Substitutions in a minibinder directed at a plant C2 domain

The target is a C2 domain-containing protein from Pentapetalae, and the sequence used may represent only one domain of it.

Target sequence: MSSDIVNPSPLLKIDIISAQDLASVSHSMRTYAVAWVHPDRKFSTRVDTRGQCNPTWNDKFVFCVDQEFLRRETSAVMVEIYAVHWFRDVLIGTVRVLVSNFAPPSSWPFRRKQLIGMRVVALQVRRPSGRPQGILNVGGTLLDSSMGSKPLYTQ

The site centres on the target strand running from L115 to Q124, with neighbouring strand residues I17, Q20, I135 and N137, loop residues including W108, R112 and Q114, and helical N101. All structures and binding effects described here are computed, not measured.

Starting design, an 83-residue minibinder: EIRLLFVIQALFSQEDETLIVRLLDKNGKILDEKKAKVGPENGNIANISFKVDDADEEDYTVEVSLSKSKYKFTFKVEVELDD

Modelled complex:
Amino acid sequence: MSSDIVNPSPLLKIDIISAQDLASVSHSMRTYAVAWVHPDRKFSTRVDTRGQCNPTWNDKFVFCVDQEFLRRETSAVMVEIYAVHWFRDVLIGTVRVLVSNFAPPSSWPFRRKQLIGMRVVALQVRRPSGRPQGILNVGGTLLDSSMGSKPLYTQ
Amino acid sequence: EIRLLFVIQALFSQEDETLIVRLLDKNGKILDEKKAKVGPENGNIANISFKVDDADEEDYTVEVSLSKSKYKFTFKVEVELDD
């Protein structure tokens, strides 16, 4: 019997917050993001219809991960950003969000009910060509599962 | 009293800048503001802490901007107080 039953698997909560200065691929651009850890289980944000090249989605996704995934330096949440188009949605760019970005700093104080911590990273969006264009704002939190984890899907 | 901790990393920036982080209440009123230097020598990382006296169980908004780069965004933080 592994000790995983006694120590519940960690959950990685990812906030796909917003983007800025995305490449413009159409007039009145409407966008969404697709995020995954495993390509067979992708999650999509709502479509932003007002921000054009500077969308705000504020969608949250919870990924079930294990300690080995968290330790690997290459582990990432993949994010693709699309513009809605009536023939075929257009890929605007891709971001590889390294999971190590969300490890809590060793200097954070003892966890208490009056302490709320969050890591926010602003990451370069890469066009399909590899050219940098745009910024993605991502929040992340490793959930404390000492009392059983609560999934946080969307607001 | 609540302490809000944020680690913010502006990985796109190649120059020394001042990161400006504001804590806003539900009505958009600025409750607090912190500034930190970010640049290549510190990995473009800022550690931002807010101490909120008389906190409510409501959403707060955090606004992040840079002094030189045209970069600004906001996000919400939900506060839940122990009974």

The binder's first strand pairs with the target strand, with R3, L5, V7, Q9 and L11 making backbone hydrogen bonds along target Q114 to A122. Beside it, binder F12, Y71, F73, F75 and V79 cover a largely nonpolar surface. Each round modifies the best design so far, called the reference, which is initially the starting design.

In round 1, Y71V and F73E, when placed in the reference, shift predicted binding very unfavorably. Binder Y71, in a loop, rests against target Q20, A122, I135 and N137 and hydrogen-bonds to N137, while F73, on strand 6, contacts target I17, V120 and N137. The variant has no reliable pose and is dropped. Shrinking one ring and replacing the other with an acid probably leaves this surface poorly covered, although the effects cannot be separated.

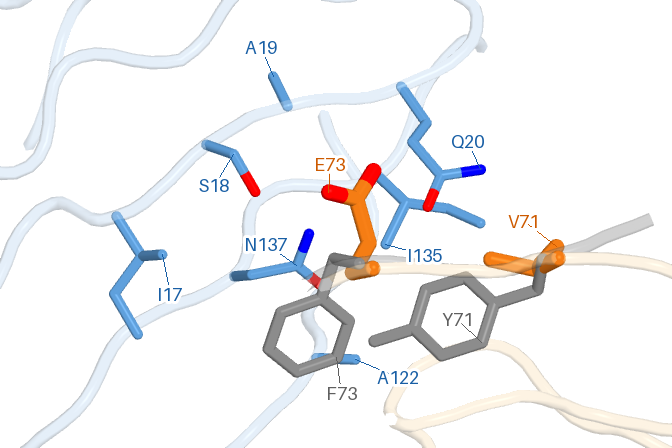
Y71V and F73E overlaid on the earlier pose near target I17, Q20, A122, I135 and N137, with old side chains gray, new ones orange and target residues blue. These views use one predicted model apiece and draw its polar contacts as dashes; the description keeps to bonds found in a majority of the models.

In round 2, the substitution is Y71E, and predicted binding is greatly weakened relative to the reference. The tyrosine's packing and hydrogen bond give way to a complex that cannot be modelled with confidence. This isolates binder position 71: glutamate can accept hydrogen bonds, but its charge and lack of a ring likely suit target A122 and I135 poorly.

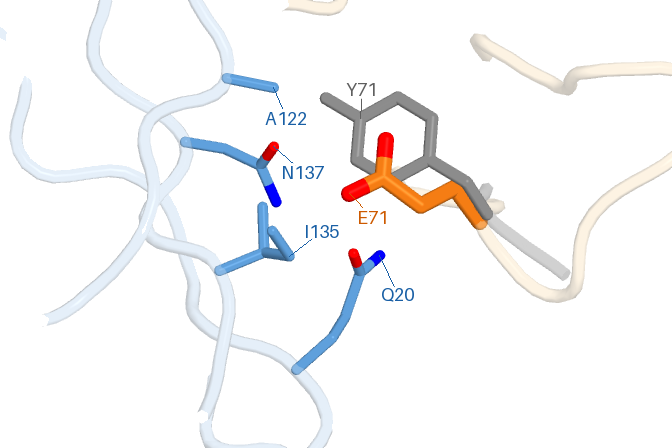
Y71E with target Q20, A122, I135 and N137.

In round 3, L11E seems to leave predicted affinity intact, and the reference stands. Binder L11, at the end of the first strand, touches target L123 and pairs through its backbone with A122. Glutamate gives up the side-chain contact but keeps the pairing, suggesting that the leucine's packing contributes little in this design.

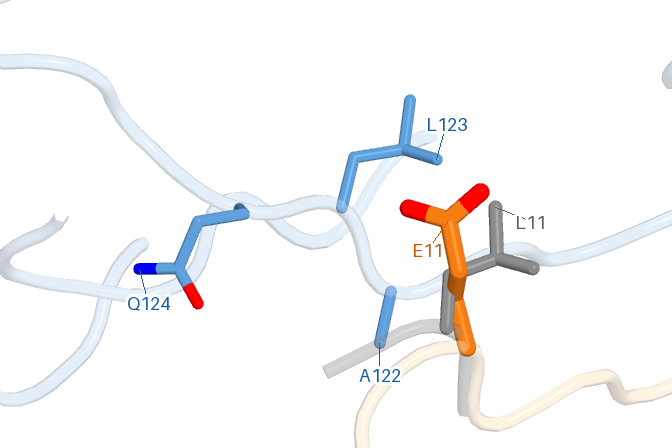
L11E with target A122, L123 and Q124.

In round 4, introducing E1K and L4A shifts modelled binding unfavorably. Binder E1 only grazes target Q114 from the chain's tip, whereas L4, in the first strand, lies against target I116. The discarded variant has no dependable pose. Alanine's shorter reach toward I116 is a plausible cause, but the charge reversal at position 1 may also contribute.

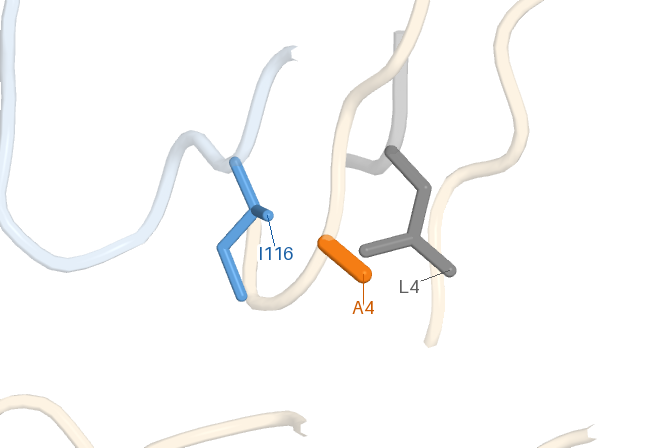
L4A overlaid on the earlier pose beside target I116.

In round 5, the substitutions are Y71L and F73N, and the prediction is much weaker binding than the reference. The binder rings that covered target I17, V120, A122 and I135 are both gone, and no convincing pose emerges. A larger aliphatic residue at 71 and a neutral polar one at 73 do not rescue the pair, consistent with a need for broad nonpolar faces here. Neither is kept.

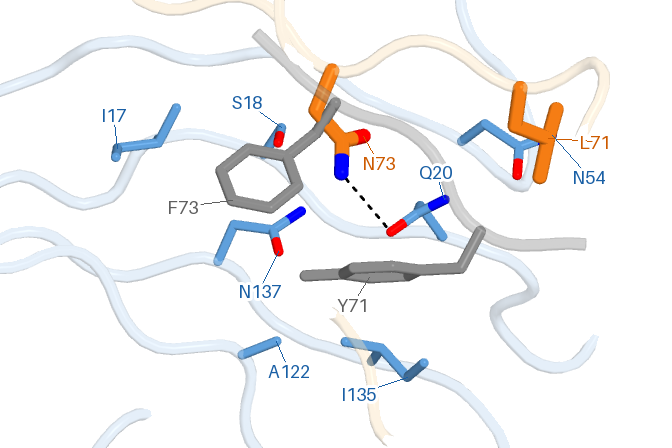
Y71L and F73N with target I17, Q20, A122, I135 and N137.

In round 6, F6N with Q9V seems to diminish predicted affinity sharply. In the binder's first strand, F6 leans on target M118, and Q9 hydrogen-bonds to target R119 while pairing with V120 and A122. Asparagine is a poor partner for methionine, and valine has no side-chain hydrogen-bonding group. Either could explain why the pose becomes uncertain, and both are set aside.

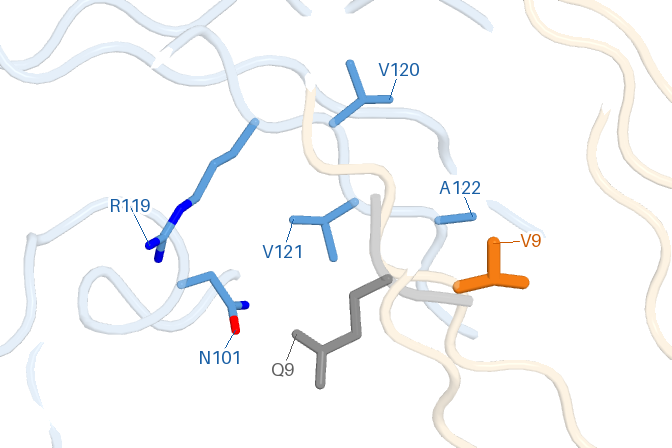
Q9V with target N101, R119, V120, V121 and A122.

In round 7, L11N, placed in the reference, leaves predicted binding about where it was and is not adopted. The leucine's contacts with target A122 and L123 disappear, and asparagine finds no stable partner. Binder K72 also loses its backbone hydrogen bond to target Q20. The contacts do not explain why these losses cost so little.

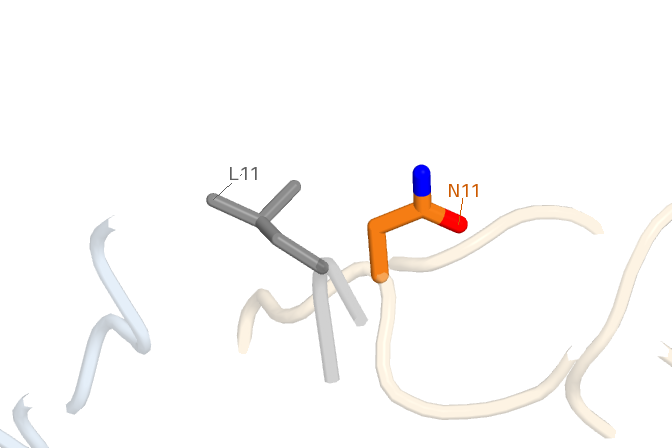
L11N with the old binder overlaid on the new pose and no target residue near enough to draw.

In round 8, the substitutions are E1Q, A10S and F12I, and computed binding is essentially unchanged, so the reference remains. Binder positions 1 and 10 merely brush target Q114 and A122, respectively, before and after. In the loop following the first strand, F12 contacts target A122 and I135, while isoleucine keeps only I135. A smaller hydrophobic residue appears tolerable in this combination.

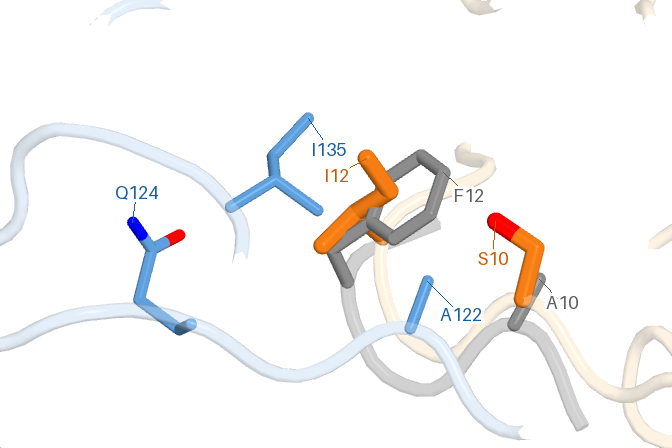
A10S and F12I with target A122, Q124 and I135.

In round 9, I2V with R3Y seems to enhance predicted affinity, and the variant becomes the reference. Binder V2 sits against target Q114 as isoleucine did. Position 3 keeps its backbone pairing with target Q114 and I116, but its side chain moves from target L115 to K113. Tyrosine can lie along a lysine's aliphatic stem and removes a positive charge near a basic loop. That may account for the gain, though neither substitution is tested alone.

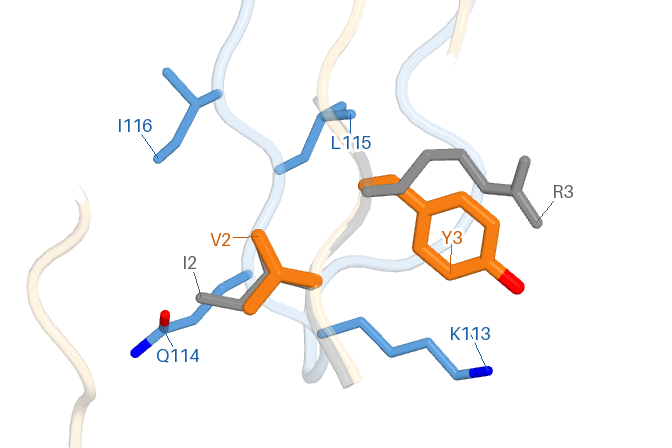
I2V and R3Y with target K113, Q114, L115 and I116.

In round 10, adding Y3K, F12I and E80S shifts predicted binding strongly in the unfavorable direction. Binder K3 keeps the backbone pairing but leaves target K113 for L115. I12 loses the phenylalanine's contacts with target A122 and I135, and S80 loses the glutamate's marginal touch on target Q114. Binder L11 also releases target A122 and L123, so the far end of the strand appears to lift away. The restored positive charge may contribute, but no single cause is established, and all three are rejected.

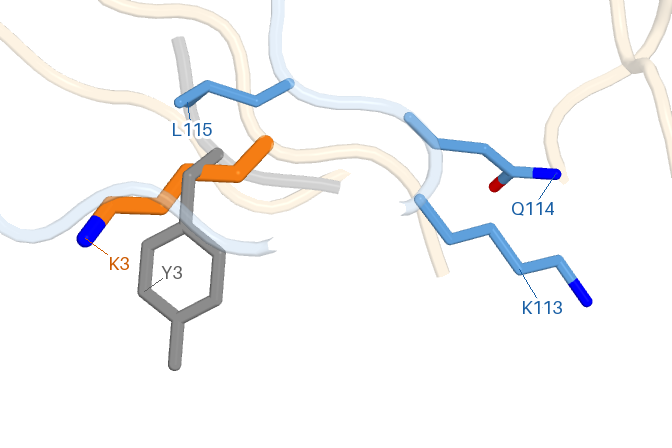
Y3K with target K113, Q114 and L115.

In round 11, the substitution is again L11N, now alongside V2 and Y3, and predicted binding is weakened relative to the reference. Asparagine hydrogen-bonds to the backbone of target A122, replacing the leucine's backbone pairing and its contact with target L123. Binder L5 gains contact with target L115, yet the variant is not retained. Given the neutral result in round 7, the cost of L11N apparently depends on the surrounding design.

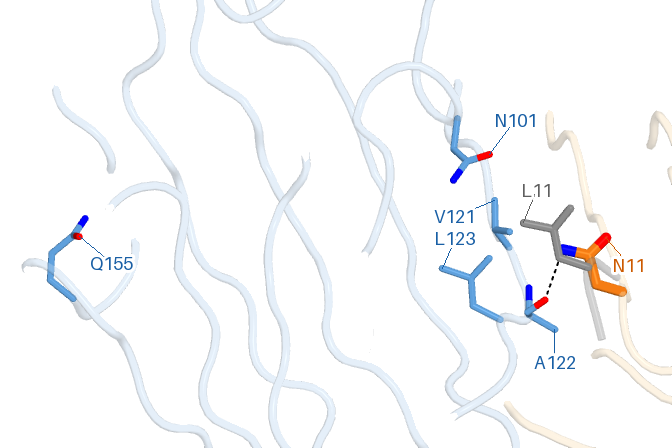
L11N with target N101, V121, A122 and L123.

In round 12, A10I seems to enhance computed affinity and is carried forward. Binder I10, like alanine, makes only glancing contact with target A122, but neighbouring Q9 now packs against target V121. The benefit is therefore probably indirect: β-branched residues favor strand conformations, and isoleucine may steady this part of the pairing.

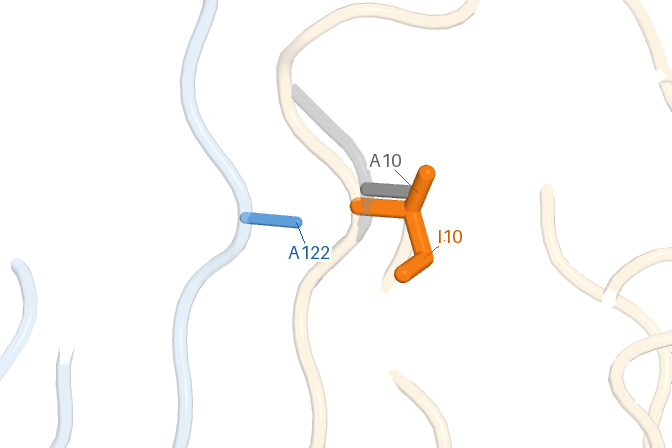
A10I beside target A122.

In round 13, I10V in the reference leaves modelled binding roughly where it was. Valine skims target A122 just as isoleucine does. Both are β-branched, so their similarity fits a role in strand shape more than in direct packing. The binder keeps I10.

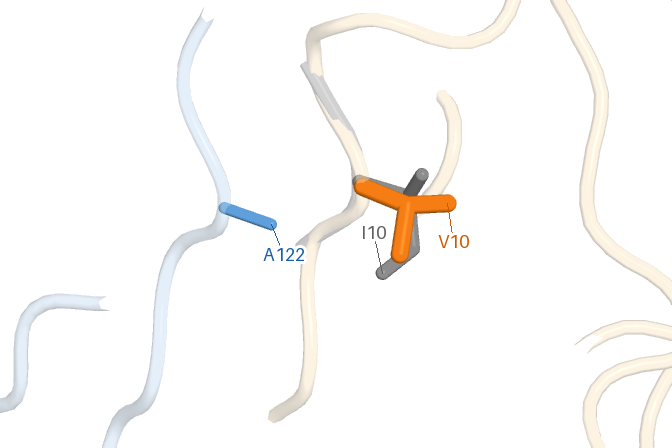
I10V beside target A122.

In round 14, the substitutions are L11K, S49E and Y71F, and predicted binding is improved, giving a new reference. Binder K11 preserves the leucine's packing on target V121 and L123 and its pairing with A122, and adds a hydrogen bond to target N101. Lysine suits such a position because it has a nonpolar stem and a polar tip. On binder strand 4, where serine had no lasting contact, E49 forms a salt bridge with target R112.

Binder F71 still covers target Q20, A122 and I135 but no longer contacts N137, suggesting that the ring matters more than the hydroxyl. Binder Q9 also gains a hydrogen bond to the backbone of target N101. The improvement belongs to the three substitutions jointly.

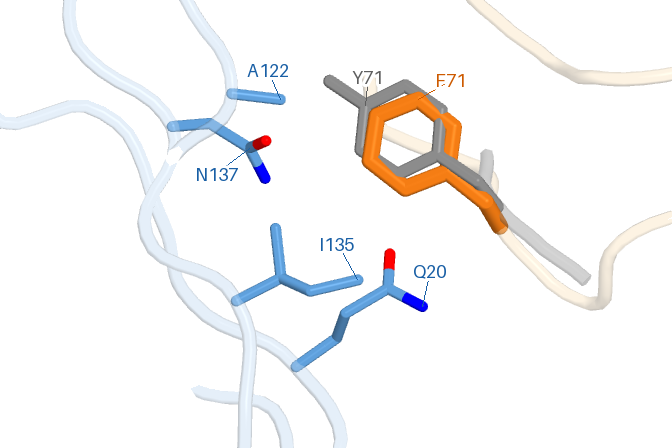
Y71F with target Q20, A122, I135 and N137.

In round 15, L4I, L5N and E49H together seem to diminish predicted affinity and are not kept. Binder I4 scarcely reaches target I116, against which leucine packed. N5 retains the backbone pairing with target I116 and M118 and adds contact with L115, while H49 loses the salt bridge to target R112. Hydrogen bonds from binder Q9 to target N101 and from the binder K70 backbone to target Q20 also vanish. Looser packing, the lost charge pair and asparagine's low strand propensity could each contribute.

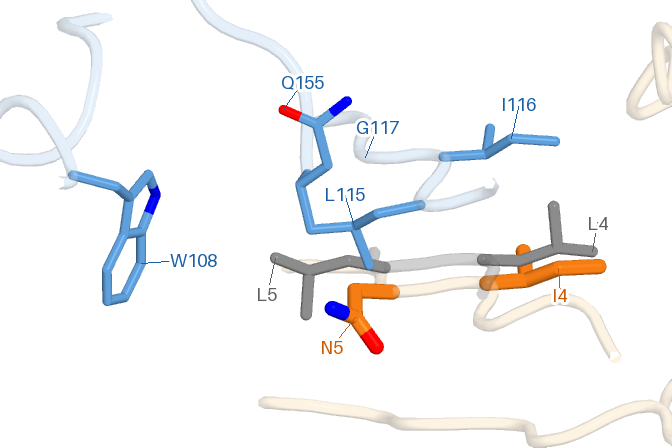
L4I and L5N with target W108, L115, I116 and G117.

In round 16, Q14K, when placed in the reference, leaves predicted binding about the same and is not adopted. Neither glutamine nor lysine in this binder loop makes persistent contact with the target, which likely explains why the added charge is tolerated.

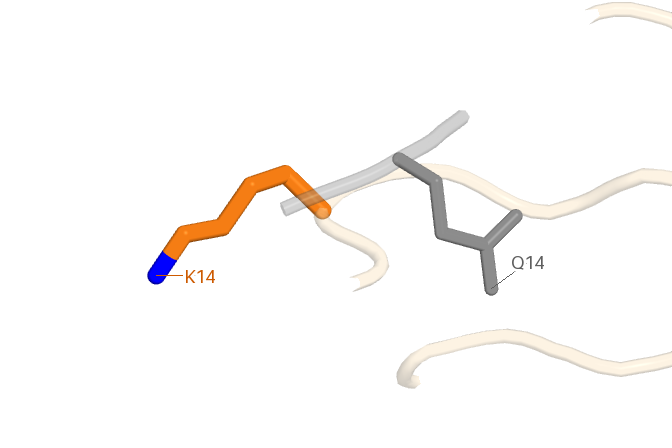
Q14K, with no target residue near enough to draw.

The best design overall is that of round 14, carrying I2V, R3Y, A10I, L11K, S49E and Y71F. Its interface is modelled confidently, and its predicted binding is far better than that of the starting design.

Final design: EVYLLFVIQIKFSQEDETLIVRLLDKNGKILDEKKAKVGPENGNIANIEFKVDDADEEDYTVEVSLSKSKFKFTFKVEVELDD

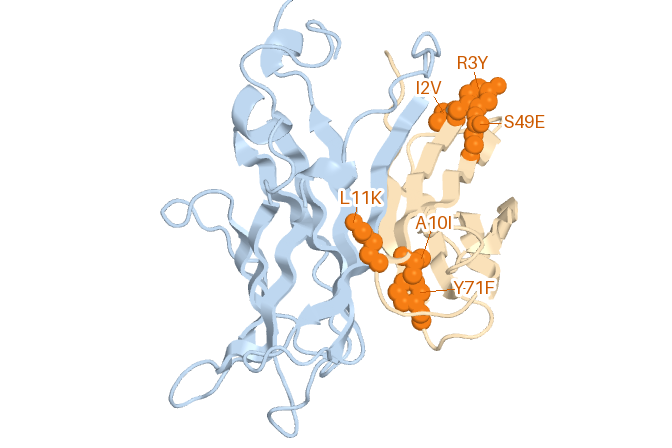
The final complex, with the target pale blue, the binder pale orange and side chains that differ from the start as orange spheres.

The predictions favor a binder whose positions 3, 5, 7, 9 and 11 pair with target Q114 to A122, supported by a β-branched residue at 10. Nonpolar side chains cover the adjoining surface: binder L4 and V79 on target I116, F6 and F75 on M118, F73 on I17 and V120, and F12 and an aromatic residue at 71 on A122 and I135. At the edges, the favored combinations place binder Y3 against the target's basic loop, E49 opposite target R112, and Q9 and K11 within hydrogen-bonding reach of target N101, though their individual contributions are unresolved.

The predictions most directly disfavor glutamate at binder position 71 and, depending on context, asparagine at 11. Combinations that remove the rings at 71 and 73, replace F6 and Q9, replace L4, or put lysine at 3 also fare poorly and are best avoided.